# Side-chain changes in a minibinder against a leucyl aminopeptidase N-terminal domain

The starting design is a 65-residue minibinder that lays one strand alongside a strand of its target, the peptidase M17 leucyl aminopeptidase N-terminal domain-containing protein of *Geoalkalibacter ferrihydriticus*.

Target sequence: MMRLSQQADLSFERLDAQVLVAPFFLEENPLCGVCALLDQHLGGMLTDLLPAGRVSGRFGEYVLAAGRCKLHAPWILFVGAGARADFHKSSCAELFDDVLRICRLAGFFQVGLCFDPTQDITPEFLEAQVQKQCRDPGGKEITCCIAYDSATLAEKN

Starting binder: MAEKIFKELLEEFEKKYPDLKDVKIELYEEQLLFMLQGTPPELLKELKKFAEKFYKKLEEEEKKQ

Co-folded model of the target and the binder:
Amino acid sequence: MMRLSQQADLSFERLDAQVLVAPFFLEENPLCGVCALLDQHLGGMLTDLLPAGRVSGRFGEYVLAAGRCKLHAPWILFVGAGARADFHKSSCAELFDDVLRICRLAGFFQVGLCFDPTQDITPEFLEAQVQKQCRDPGGKEITCCIAYDSATLAEKN
Amino acid sequence: MAEKIFKELLEEFEKKYPDLKDVKIELYEEQLLFMLQGTPPELLKELKKFAEKFYKKLEEEEKKQ
């Protein structure tokens, strides 16, 4: 008998996220980081699109996947973030704004943001961006959190 | 089976939205994906409805064998 060792590696699985959002970067093939982990749950779907030029990772591009996910969240949204070499705090904040605008218009109000920390884009910066960007006193509030895999979450504790 | 349901729903959807130049709707190994480039995000609500209908129909057909 095969034991399924499937755990909700993304802590936000228990927070009832409607969508998990991850950036993918221009000319990054193979995918790496959290985007690659999410794509593994989709059977390499995004990876298979890269060589054909179907998607590239340029800013303003996004891929919404839905279906029989192995994750609790029913949706995965990949957003093009441009070149990784140009991805710093300001462009990260800009992407957060765009993601939240997209989610609000699409009717996603429980969002797990799956971003990899870097030296410049620290876990503290990401968490501060979440608190800043998810408050909207003039409109319906989006509940969002930074989502981590289980290994990253264990290190954080 | 999944391909037949997909084609039928896509045909209906394209009648409603005949000028989907910057949206590509595909079926990848029973996984729906929507590739968008500069497209109004409001369309995502309709794509979500498409996906929900697709998976509901697929589940119903699997019960029929």

Binder residues L32, F34, L36 and G38 form backbone hydrogen bonds with target A66, L64, Y62 and G60, respectively. The binder's first strand meets target M45, D48 and R54, while its second helix covers a largely hydrophobic surface including target W75, I102 and F108. All structures and effects here come from a structure prediction model, and real binding may differ.

## 1. Q31M

Binder Q31, at the start of the pairing strand, hydrogen-bonds to the backbone of target A66 and rests against G67. Changing it to methionine is expected to help, and this design becomes the incumbent. The methionine reaches target L42 and M45, and binder L33 gains contact with target A65. Covering these nonpolar side chains probably outweighs the lost hydrogen bond.

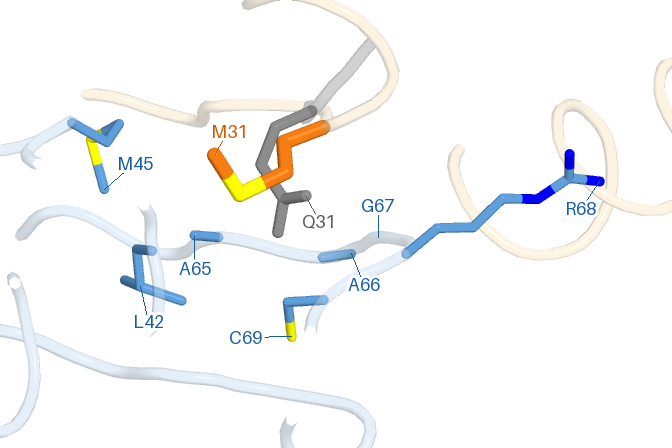
Q31M near target L42, M45, A66 and G67, with the old side chain gray, the new one orange and target residues blue. Dashes in these pictures mark polar contacts in a single prediction; the description keeps to bonds found in a majority of the models.

## 2. M35E

Binder M35, midway along the same strand, lies against target L49, V55 and V63. Glutamate here is expected to make little difference and is not kept. It retains the L49 contact and forms a salt bridge with target R54, which may compensate for the lost hydrophobic packing.

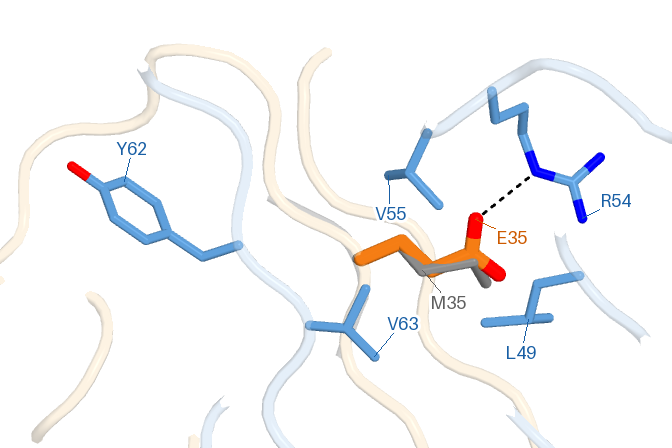
M35E with target L49, R54, V55 and V63.

## 3. L36I

Binder L36 meets target Y62 through both backbone and side chain. The change to isoleucine is expected to be neutral, so the incumbent stands. Both interactions persist, and binder M31 adds contact with target A66. In this setting the two isomers appear to do the same job.

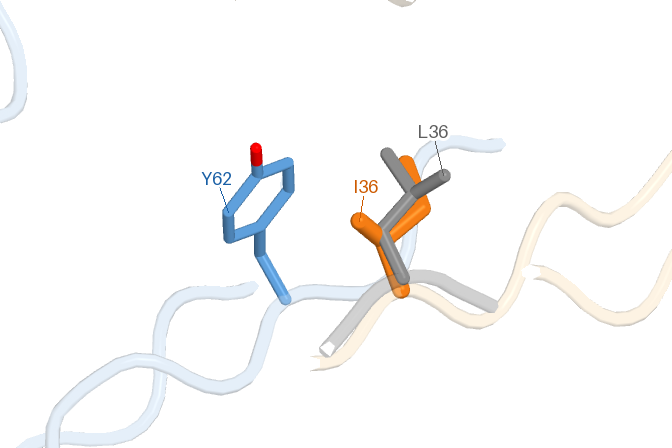
L36I beside target Y62.

## 4. E30K

Binder E30, in the loop between the strands, forms a salt bridge with target R68. Reversing its charge with lysine is expected neither to help nor to hurt, and glutamate stays. The lysine finds no stable partner, while binder M31 and F34 pick up target A65 and W75, respectively. The salt bridge may contribute little, or these gains may offset its loss.

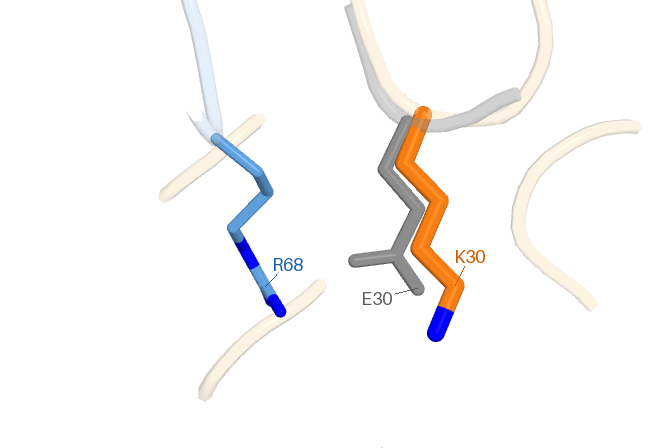
E30K with target R68.

## 5. E30D

Aspartate keeps the charge of binder E30 but shortens the side chain that reaches target R68. No appreciable effect is expected, and the change is dropped. The aspartate only grazes target G67 and R68, suggesting that the salt bridge is dispensable.

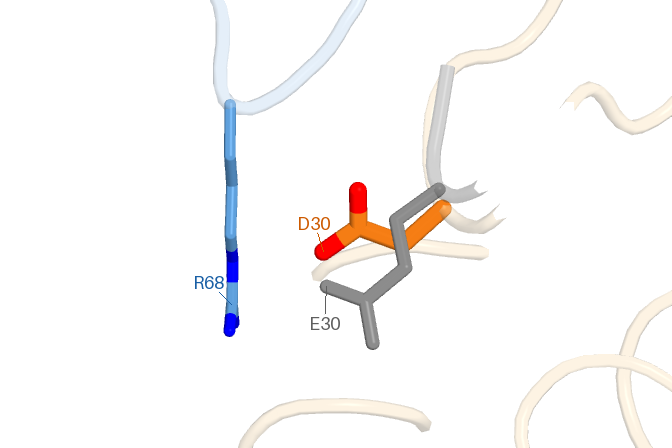
E30D with target R68.

## 6. E62L

Binder E62, late in the second helix, also forms a salt bridge with target R68. With leucine there, the design is expected to match the incumbent, which remains. The leucine just brushes R68, binder L58 loses contact with that arginine, and binder M35 gains target R54. This ion pair also seems to add little, as is common where water competes for the charges.

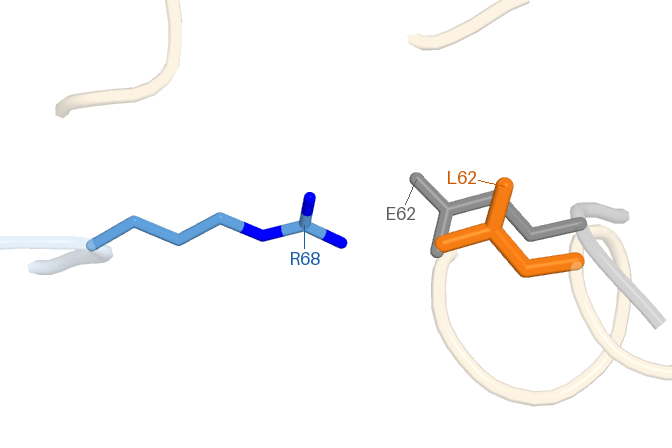
E62L with target R68.

## 7. T39L

Binder T39, in the loop between the pairing strand and the second helix, has no consistent contact with the target. Leucine at this position is expected to help, making Q31M/T39L the incumbent. It settles against target Y62, L77 and I102, and the likely benefit is that a larger, nonpolar side chain covers a hydrophobic site that threonine left unused.

Other contacts shift as well. Binder L33 trades target A65 for L49, binder M35 trades target V63 for R54, and binder L44 gains target F108.

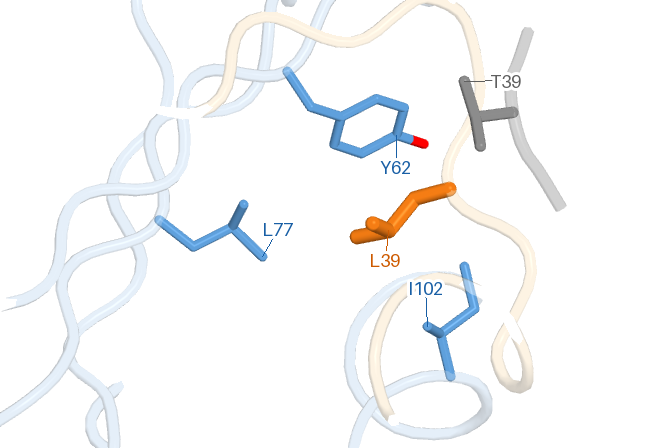
T39L with target Y62, L77 and I102, the previous binder superimposed on the new pose.

## 8. Q37I

Binder Q37 ends the pairing strand and hydrogen-bonds to target R58. Substituting isoleucine is expected to hurt, so glutamine is retained. Isoleucine makes only glancing contact with target G60, and binder L39 loses target L77, although binder L33 and M35 regain target A65 and V63. The cost may come from giving up the hydrogen bond without a local replacement while disturbing the adjacent loop.

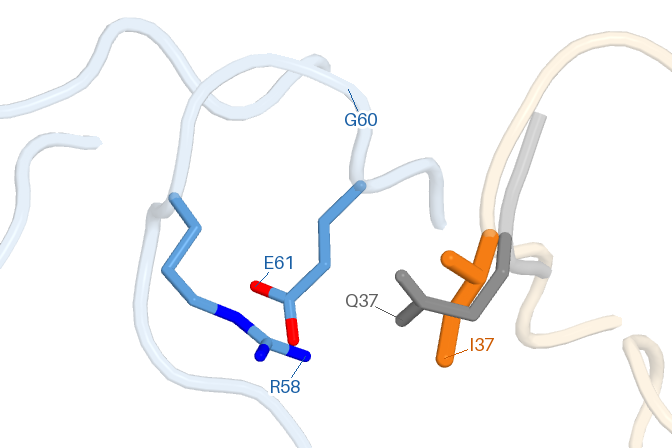
Q37I with target R58, G60 and E61.

## 9. E30G

Glycine removes the side chain with which binder E30 pairs with target R68. This is expected to hurt and is not carried forward. The glycine scarcely reaches target G67. Binder L33, L39 and L44 lose target L49, L77 and F108, respectively, while contacts form with target A65, I102 and L105. Since lysine and aspartate forgo the salt bridge without penalty, the likelier cause is a more flexible loop that alters how the binder sits.

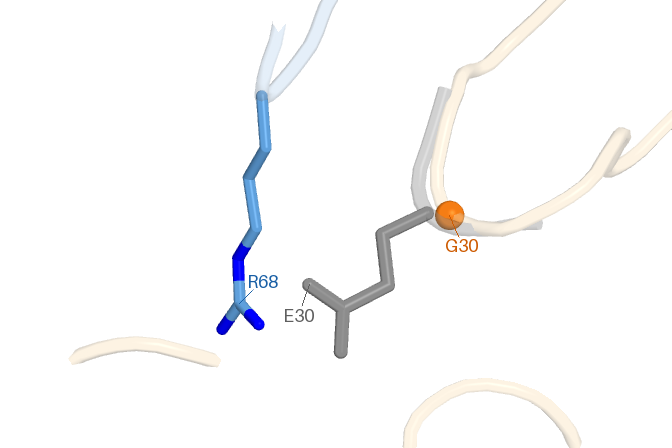
E30G with target R68.

## 10. L36I

Isoleucine again replaces binder L36, the partner of target Y62, now with binder L39 present. Here the change is expected to hurt, and leucine stays. The backbone hydrogen bond survives, but side-chain contact with Y62 does not. Binder L39, L44 and K45 also lose target L77, F108 and A106, respectively. Given the neutral result in design 3, a β-branched residue may be harder to accommodate once L39 also leans on Y62.

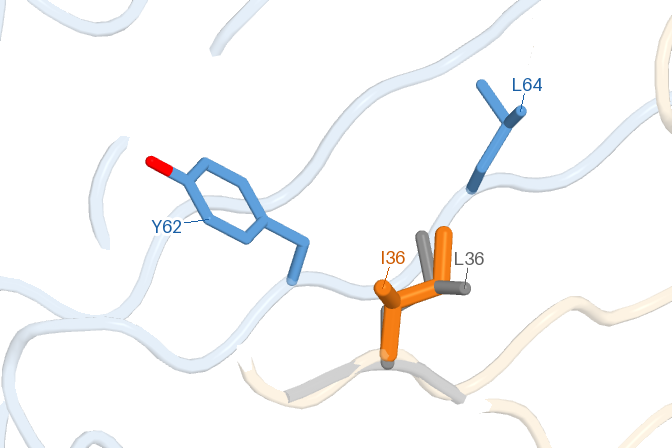
L36I with target Y62 and L64.

## 11. Q37Y

Tyrosine takes the place of binder Q37, the hydrogen-bond partner of target R58. The expected effect is negligible, leaving the incumbent unchanged. The tyrosine lies against target E61, which may make up for the missing hydrogen bond in a way that isoleucine cannot.

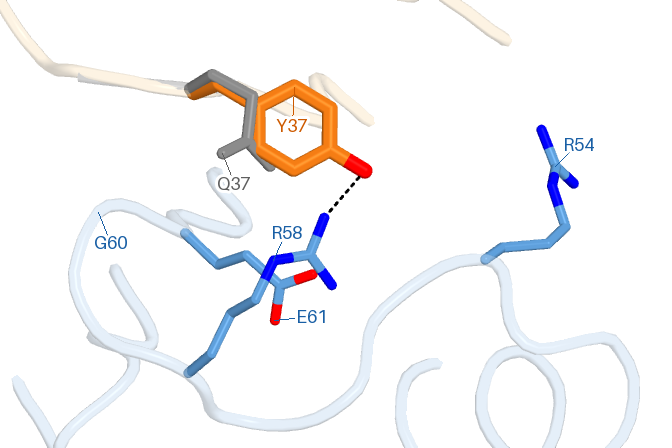
Q37Y with target R54, R58, G60 and E61.

## 12. F34Y

Binder F34 hydrogen-bonds to the backbone of target L64 and also packs against that residue. Adding a hydroxyl to give tyrosine is expected to be neutral, and phenylalanine is kept. Both interactions remain, joined by contact with target W75. The shared aromatic ring and backbone pairing probably supply most of what this position offers.

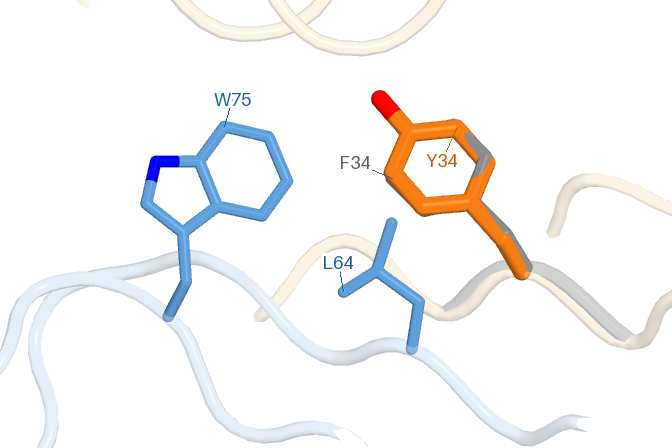
F34Y with target L64 and W75.

## 13. Y28D

Binder Y28, on the first strand, rests on target M45 and D48 and hydrogen-bonds to the latter. Aspartate in its place is expected to hurt and is rejected. It makes no lasting target contact, and binder M35 loses target V55. Removing the ring and its hydrogen bond is the likely cost, perhaps compounded by a negative charge near target D48.

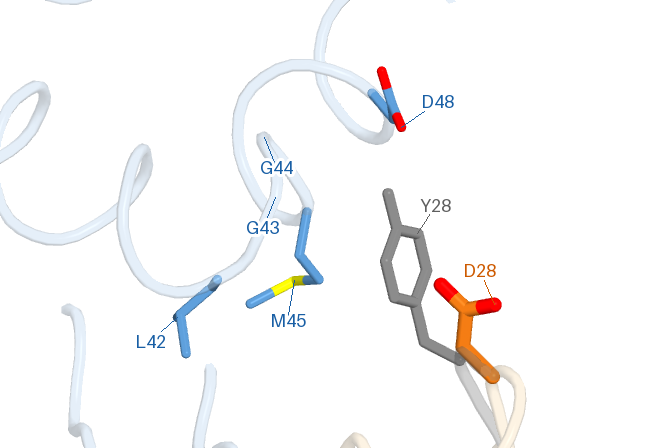
Y28D with target L42, M45 and D48.

## 14. L44M

Binder L44, in the second helix, touches target A106 and F108. A change to methionine is expected to hurt, so the incumbent holds. Methionine keeps only A106, and binder L39 slips from target L77, though binder L33 and M35 recover target A65 and V63. Leucine's branched shape may fit this surface better than a flexible, linear chain.

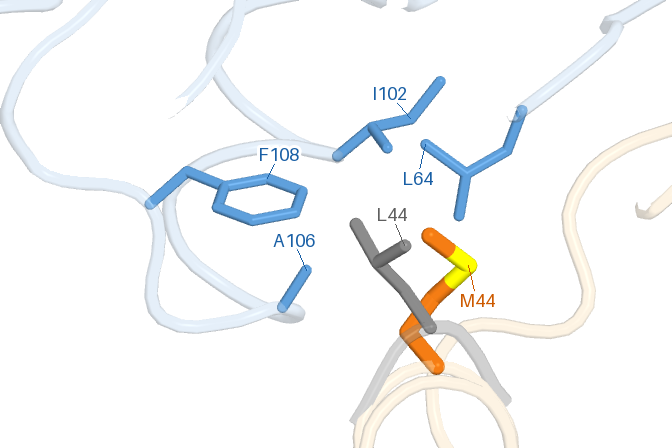
L44M with target L64, I102, A106 and F108.

## 15. L32I

Binder L32 engages target A66 through a backbone hydrogen bond. Isoleucine is expected to leave the design about as it is and is not adopted. The bond persists, and binder L33 adds target A65. The tolerance probably reflects an interaction that depends little on the side chain.

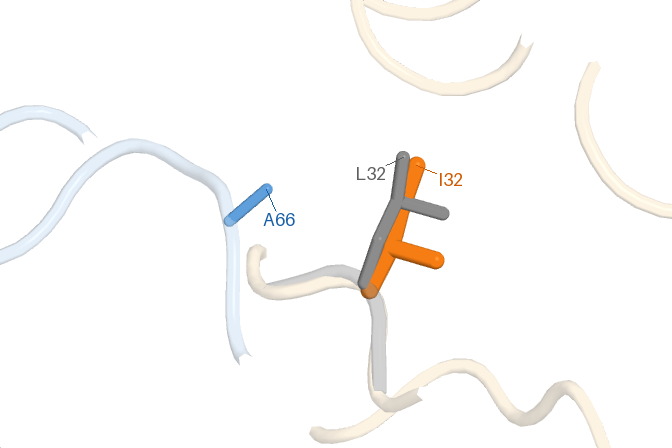
L32I with target A66.

## 16. L39I

Binder L39 sits against target Y62, L77 and I102. Exchanging it for isoleucine is expected to bring no clear gain or loss, and leucine remains. Isoleucine keeps Y62 and I102 but meets target D98 and R101 instead of L77, while binder L44 trades target F108 for I102. Hydrophobic bulk against Y62 and I102 thus seems to matter more than the L77 contact itself.

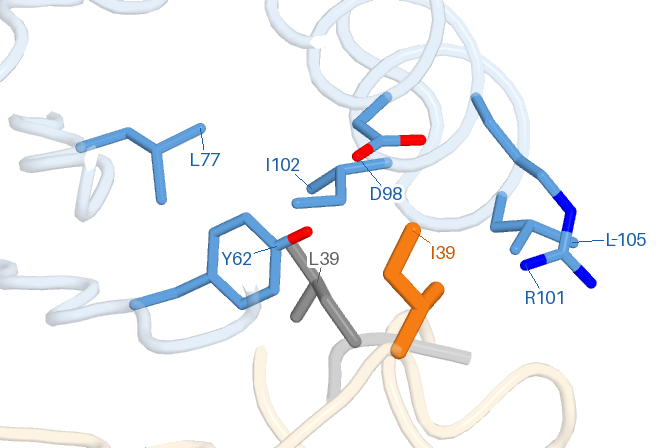
L39I with target Y62, L77, D98, R101 and I102.

## The final design and what the target favors

The best design is Q31M/T39L. Together its changes are expected to help greatly relative to the start, and its interface is predicted with confidence.

Final binder: MAEKIFKELLEEFEKKYPDLKDVKIELYEEMLLFMLQGLPPELLKELKKFAEKFYKKLEEEEKKQ

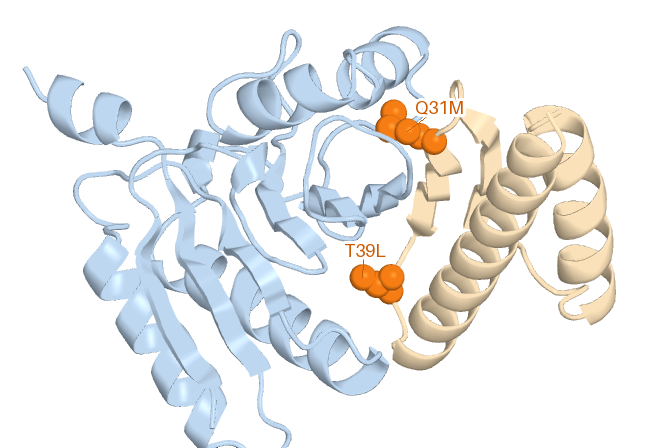
The final complex, with the target pale blue, the binder pale orange and the Q31M/T39L side chains as orange spheres.

The predictions favor a binder that pairs its backbone with target G60 to A66 and places hydrophobic side chains at both ends of that pairing. Methionine at binder position 31 covers target L42 and M45, and leucine or isoleucine at binder position 39 covers target Y62 and I102. They also favor keeping binder Y28 against target M45 and D48, binder L36 against target Y62, and binder L44 against target A106 and F108. Binder position 37 accepts glutamine or tyrosine, and either salt bridge to target R68 appears individually expendable.

On the binder, the predictions argue against aspartate at 28, glycine at 30, isoleucine at 37, methionine at 44 and, once L39 is present, isoleucine at 36.